Side-chain changes in a minibinder against a Nocardiopsaceae DUF3291 protein

The target was a DUF3291 domain-containing protein from Nocardiopsaceae.

Target sequence: MQSLDQRQRVPAARSSSHHPRRARDHGPALRGGSPVLVEARTVRGDRRFLGAFAAALRERARSGPGHLGEVHFSDEGDHIHMVALWRSPVDLRSFVEEAHPDVLALRARSGAFPEVERVLWWSTAGAPVSREEAGERARRLREHGPGPRAFTLASPVPAPA

Starting binder sequence: SIELLKSINLQDIANERVWKDLKELLTEEIDKAFYKIFILLKKKAKEAVKLDSEEEKEKAKEKIVKKIAKEAEKKGVDFKQFLNFVELMQ

Computed backbone of the complex, before any changes:
């Protein structure tokens, strides 16, 4: 599966907008430069069950409305790092709500809720997203709280014009 | 403690849609204590979101967090685990 950093010199693949036009009018593909919501997530929990939890979330996200792709995933046993792309905070919130049973199942099996750190920021279609940037955004959120460069679902920032 | 206050979104907690199925999903005895504490949080959040200004809402949020922490201690619920639960569900 191709990563977003594959082709900095090549525009992102053009894809249809989320509002398809009439049958005879194919809307333009998603253009390079279109806003894309980046979600970076670190989950810490019971190493016996965290991997299965992560797999369940990834499977659910794959078919989720507004999910545009996964950029990074690493499973280090007692913590998981995930970076995903979403069309909007509304789509991500719907995914979070649909995943509530998965969270409760993990709690029931392990005896504890996992600790989650989530940071969101706006980027553009076709722009690379690195783990180093995700770390910087998470640090900014921790040090300064939610703002235009790093925010949460609790304090969402509108897509840039 | 300030960081913990910043993580709670009173409007989301007051949102009936987000929480309507929660009771049916909680099956363990310890989770019943979480549910009771969460119902108190939801009640306080619903009251607080009606306040006129963001300053008043933030002051109410501070009081709510202190009350929830006290209730969690009373019921033997780990406050950090409760906040993890709230964070995961909002």

All structures and outcomes described here were computed, and none was measured in an experiment.

Round 1 combined L22V and L88P, after which the binder was predicted to hold the target far more loosely than the starting design, the first incumbent. Binder Leu88, in helix 6, had nestled against target Val103, Phe113, Pro114 and Val116, while Leu22, in helix 3, had no consistent partner. The variant could not be placed reliably on the target. Proline disrupts helices, making it the likelier culprit, but the changes were not separated.

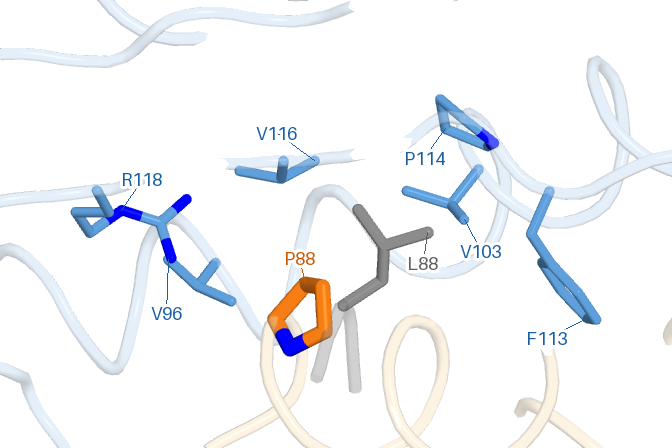
L88P beside target Val96, Val103, Phe113, Pro114, Val116 and Arg118, with the old side chain gray, the new one orange and target residues blue. These views use one predicted model apiece and draw its polar contacts as dashes; some don't hold up in repeat predictions, and the text doesn't count them.

In round 2, F85A was modelled as an affinity-reducing change. The binder's Phe85, also in helix 6, had rested against target Phe113, and with alanine there was no convincing bound arrangement. A methyl group probably could not replace the ring's nonpolar surface.

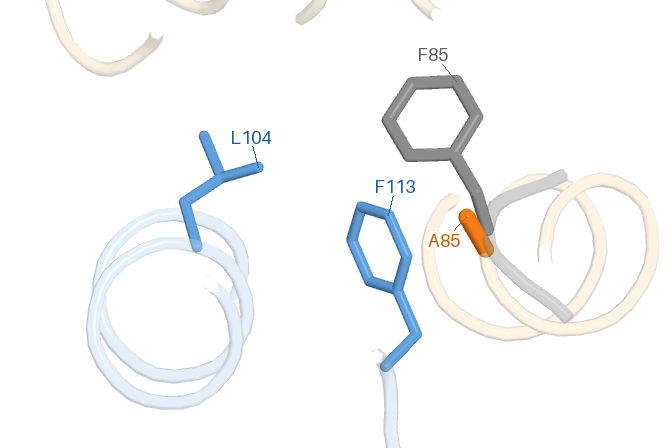
F85A with target Leu104 and Phe113.

The bottom line on round 3, L88R, was far poorer predicted binding. No dependable complex emerged, but leucine had occupied a hydrophobic patch around target Val103 and Phe113, where burying a charge would presumably be costly.

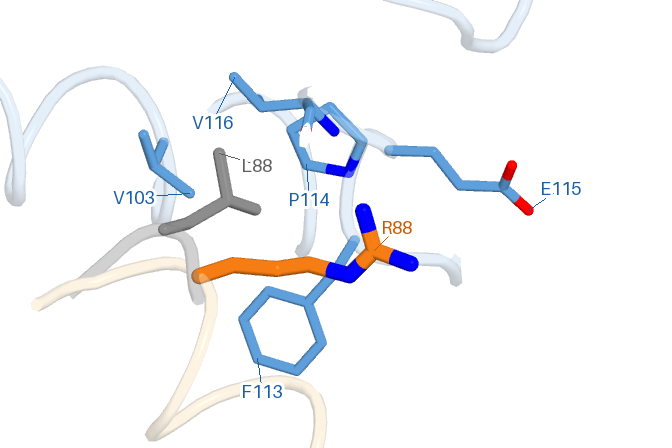
L88R with target Val103, Phe113, Pro114, Glu115 and Val116.

Round 4 paired R17A with N84Q, and the modelled grip loosened sharply. Arg17, in a binder loop, had formed a salt bridge with target Glu97, and Asn84 in helix 6 had lain along target Phe113, Pro114 and Glu115. The variant's placement was uncertain. Either the missing charge or the longer amide could have been responsible.

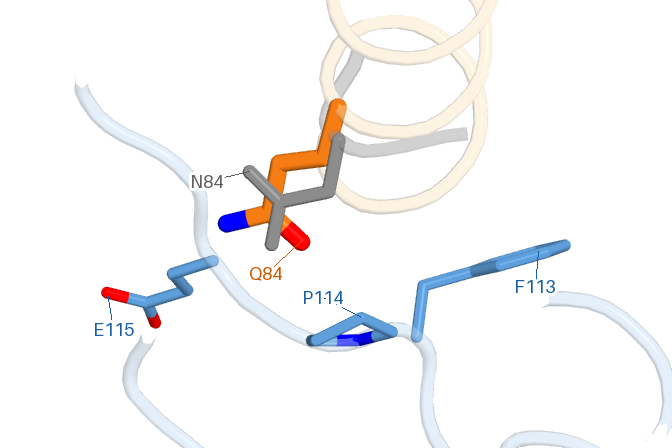
N84Q with target Phe113, Pro114 and Glu115.

In round 5, the computed affinity conferred by V18N, D31Q and L88Y trailed the incumbent's by a wide margin. The binder's loop residue Val18 had only grazed target Glu97 and His100, whereas Asp31 in helix 4 had paired with target Arg107. Neutralizing that acid and enlarging Leu88 were both plausible costs, though there was no trustworthy complex to inspect.

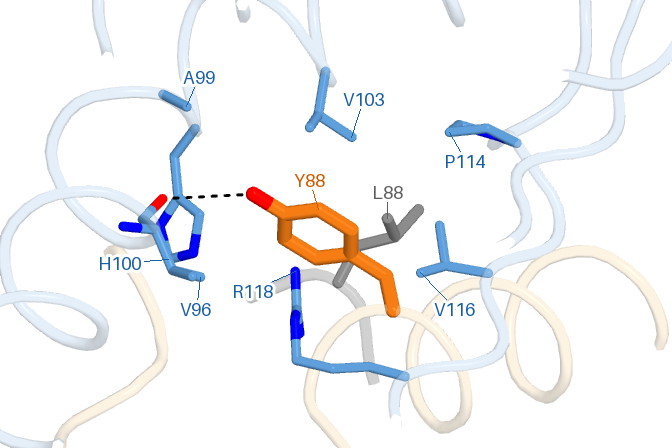
L88Y amid target residues including Val96, His100, Val103 and Val116.

Carrying L25M in round 6, the binder was greatly improved in predicted binding and became the incumbent. Leu25 in binder helix 3 had contacted target Leu104, and methionine reached Pro101 as well, suggesting that a longer, flexible side chain fitted this target helix better. Elsewhere, binder Asn15 gained packing and a hydrogen bond to the backbone at target Ala154, and binder Asp31 met target Phe113, although binder Leu88 lost touch with target Pro114 and Val116.

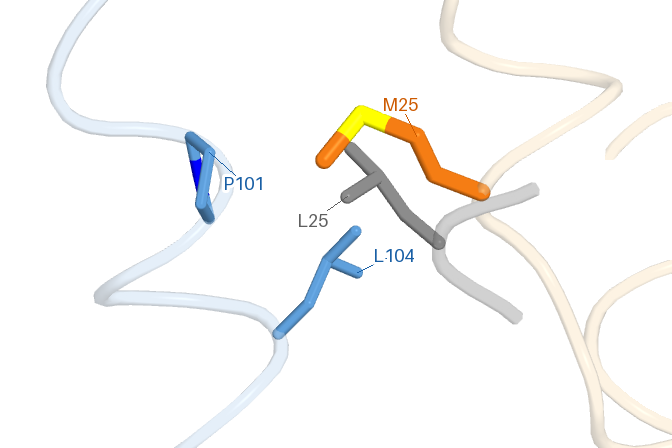
L25M with target Pro101 and Leu104.

After F34W, E87F and Q90M in round 7, the binder was expected to hold on far more loosely than the incumbent. Position 34 in binder helix 4 still contacted target Phe113. Binder Glu87 in helix 6 had sat near the like-charged target Glu115 and hydrogen-bonded to the backbone of Val116, a residue that phenylalanine merely brushed. At the binder's terminus, Met90 made a backbone hydrogen bond with target Leu153, where glutamine had made only light contact. The whole binder shifted, bringing its Asp21 near target Arg93 and Glu97 and taking its Met25 off target Pro101. That rearrangement may have outweighed the new contacts.

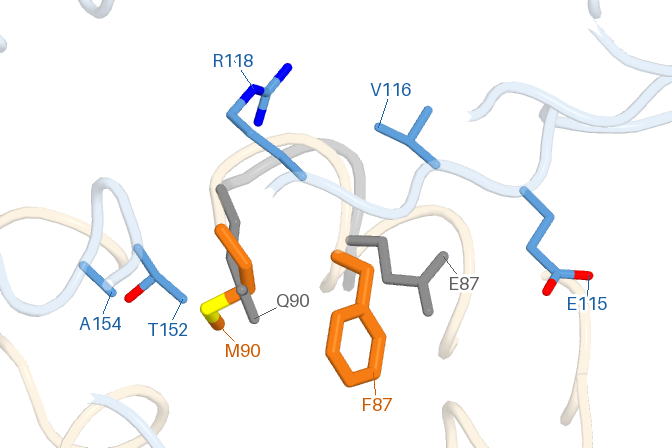
Q90M and E87F with target Glu115, Val116, Arg118, Thr152 and Ala154.

Round 8 brought D12N, L26K and N84D, a strongly affinity-reducing set in the prediction. Asp12 in binder helix 2 had hydrogen-bonded to target Thr152 and Ser155, the loop residue Leu26 had skimmed target Leu104, and Asn84 had hydrogen-bonded to the backbone of target Phe113. No reliable binding geometry remained. Aspartate at 84 would lose a hydrogen-bond donor and put negative charge near target Glu115, one possible explanation among several.

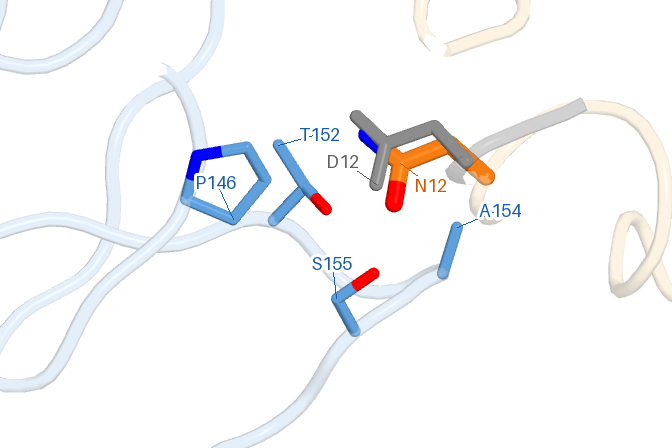
D12N, overlaid on the earlier design's pose, with target Pro146, Thr152, Ala154 and Ser155.

The bottom line on W19P and L22F in round 9 was improved predicted binding, and both were carried forward. Proline in the binder loop kept tryptophan's contacts with target Glu97 and His100, while Phe22 reached target His100 from a previously unengaged position. Binder Glu28 gained a salt bridge to target Arg107, though binder Asp12 let go of target Thr152. Added aromatic packing or a stiffer loop could each have helped.

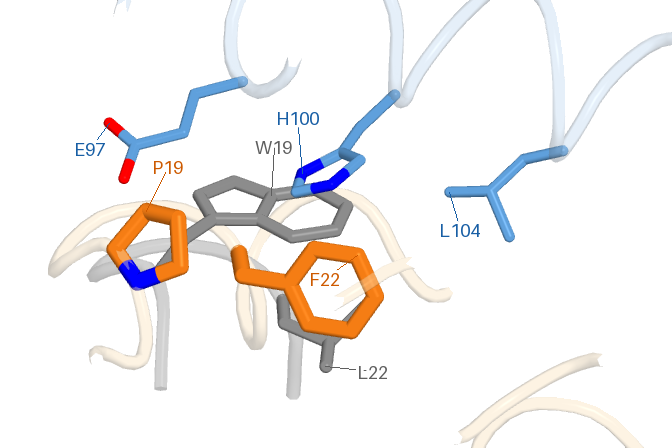
W19P and L22F with target Glu97, His100 and Leu104.

With M89F in round 10, the modelled grip tightened, giving a new incumbent. Methionine at this position in binder helix 6 had scarcely reached target His100, whereas phenylalanine settled against it. The broad, rigid ring probably covered the histidine better.

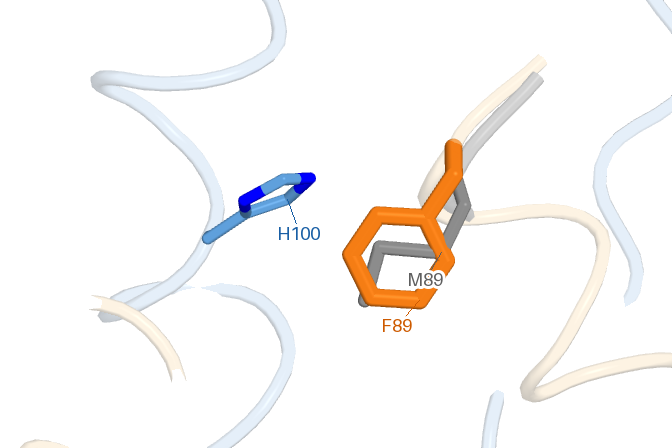
M89F with target His100.

In round 11, the predicted affinity conferred by F89V trailed the incumbent's. Valine left only a glancing contact with target His100, and new polar links from binder Asn15 and Glu16 to target Ser155 and Arg93, respectively, did not compensate. This suggested that position 89 needed enough reach to cover the histidine.

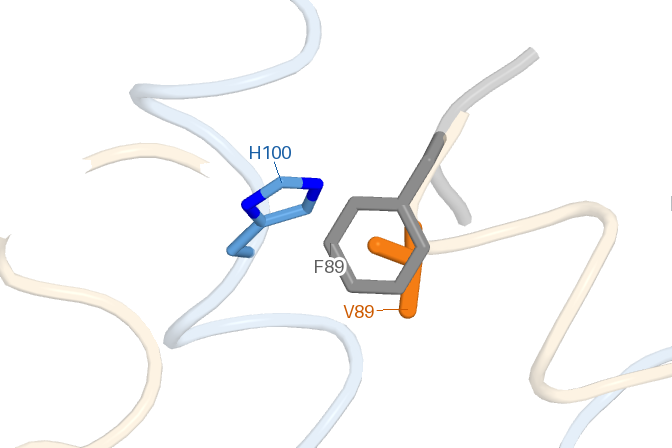
F89V with target His100.

Carrying Q81E in round 12, the binder was impaired in computed binding. Gln81 in binder helix 6 had lain against target Ala112 and Phe113 and hydrogen-bonded to the latter's backbone. Glutamate kept a hydrogen bond and the Ala112 contact, but both it and binder Asn84 lost their packing against Phe113. The bridge from binder Glu28 to target Arg107 also disappeared. A neutral amide seemed better suited to this nonpolar target loop.

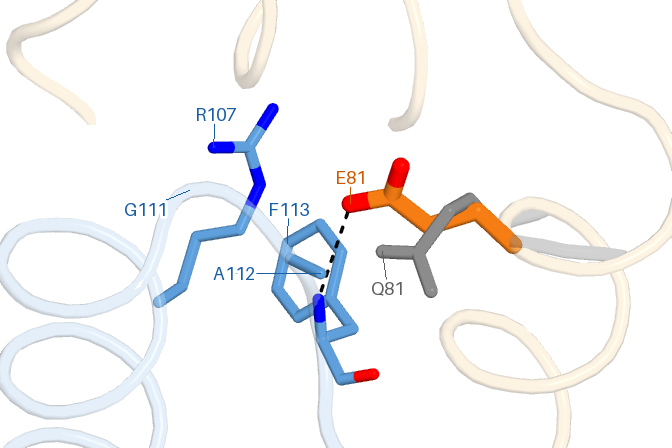
Q81E with target Arg107, Gly111, Ala112 and Phe113.

After E16I, F34I and E87A in round 13, the binder was predicted to hold on more tightly, and it became the incumbent. Binder positions 16, in a loop, and 87 stayed at the fringes of target Ala154 and Val116, respectively, while Ile34 made less contact with target Phe113 than phenylalanine had. These local contacts did not explain the gain. Farther away, binder Asp12 recovered its hydrogen bond to target Thr152 and traded target Ala154 for Pro146, so the benefit may have been indirect.

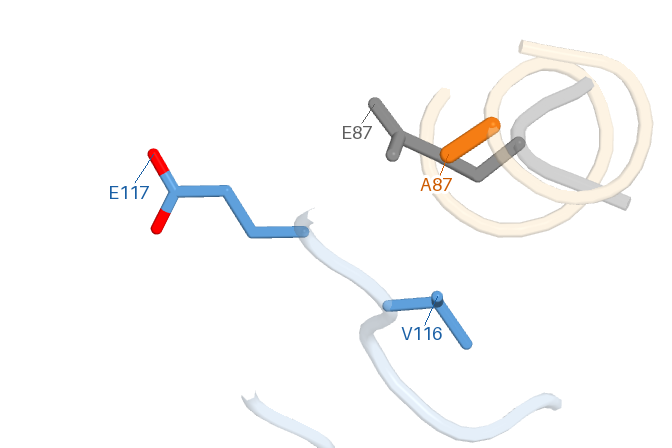
E87A with target Val116 and Glu117.

In round 14, N15M, M25R and L88Y together were computed to reduce affinity. Met15 in binder helix 2 stayed against target Ala154 but lacked asparagine's hydrogen bond to Ser155. Binder Arg25 kept target Pro101 and Leu104 and added a hydrogen bond to His100. Binder Tyr88 retained target Val103 and reached Val96, Val116 and Arg118, but gave up Phe113 and a backbone hydrogen bond to His100. The added contacts apparently did not repay the lost ones or the cost of placing polar groups on nonpolar surface.

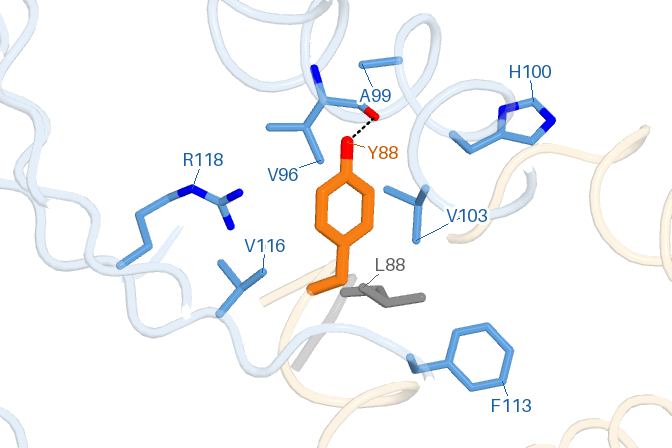
L88Y amid target residues including Val96, His100, Val103, Phe113, Val116 and Arg118.

The bottom line on round 15, D12E, was essentially unaffected predicted binding, so the incumbent stayed. Like aspartate, the binder's glutamate contacted target Pro146 and hydrogen-bonded to Thr152 and Ser155. This target loop appeared to accept an acid of either length.

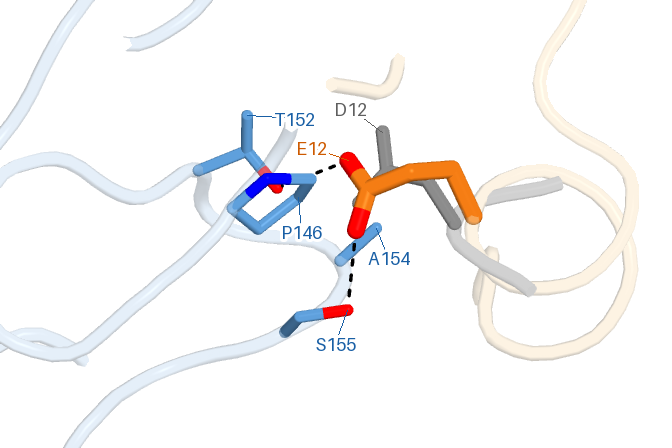
D12E with target Pro146, Thr152, Ala154 and Ser155.

With R17H and F79T in round 16, the modelled grip neither tightened nor loosened appreciably, and neither change was kept. Binder His17 replaced the salt bridge to target Glu97 with a hydrogen bond while removing a positive charge near target Arg93, effects that may have cancelled. Position 79 in binder helix 6 had no lasting target contact with either side chain.

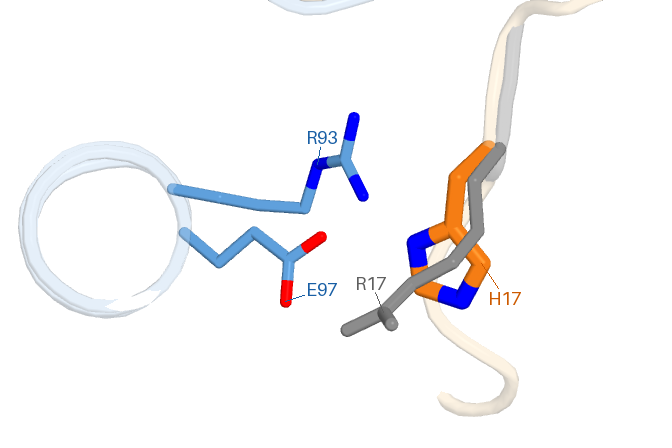
R17H with target Arg93 and Glu97.

In round 17, the expected affinity conferred by R17H and F89Y trailed the incumbent's. Binder His17 again hydrogen-bonded to target Glu97, now also leaning on Arg93, and Tyr89 lay against target His100 as phenylalanine had. Binder Leu88 lost its backbone hydrogen bond to that histidine, but this had also happened in round 16. The comparison pointed toward tyrosine's hydroxyl, perhaps costly to bury, although the contacts showed no clear cause.

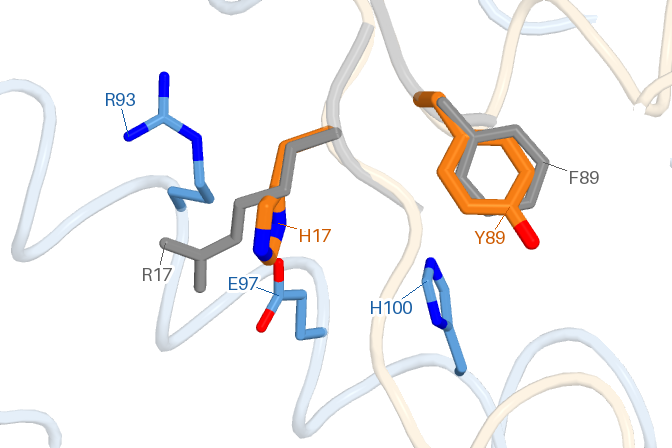
R17H and F89Y with target Arg93, Glu97 and His100.

The best design overall was the incumbent from round 13, predicted to bind far better than the start. It carried E16I, W19P, L22F, L25M, F34I, E87A and M89F.

Final binder sequence: SIELLKSINLQDIANIRVPKDFKEMLTEEIDKAIYKIFILLKKKAKEAVKLDSEEEKEKAKEKIVKKIAKEAEKKGVDFKQFLNFVALFQ

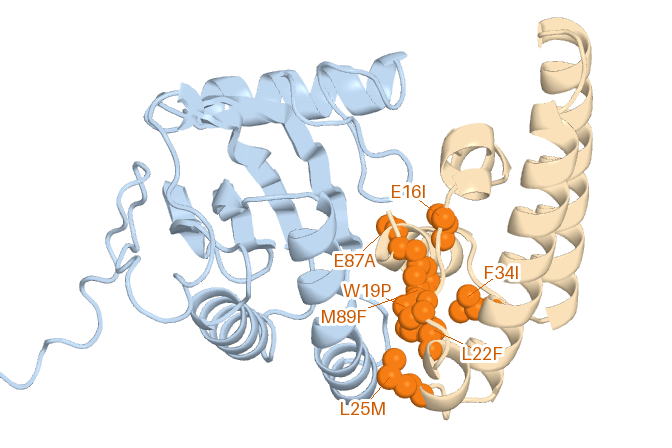
The whole final complex, with the target pale blue, the binder pale orange and side chains that differ from the start as orange spheres.

The predictions favored nonpolar coverage of the target helix bearing His100, Pro101 and Leu104. The clearest evidence was for methionine at binder position 25 and phenylalanine at 89, with Pro19 and Phe22 supported only as a pair. Around target Val103 and Phe113, they favored keeping binder Leu88 and Phe85, alongside neutral amides that could hydrogen-bond to the target backbone at 81 and, less certainly, 84.

The favored polar contacts came from an acid of either length at binder position 12 and Asn15, facing target Thr152 to Ser155, and from a hydrogen-bond donor at 17, facing target Glu97. Binder Asp31 and Lys80 paired with target Arg107 and Glu115, though neither was tested alone. Single changes argued against small side chains at binder positions 85 and 89, arginine at 88 and glutamate at 81. Proline or tyrosine at 88 and tyrosine at 89 also looked worth avoiding, although those predictions came only from combined changes.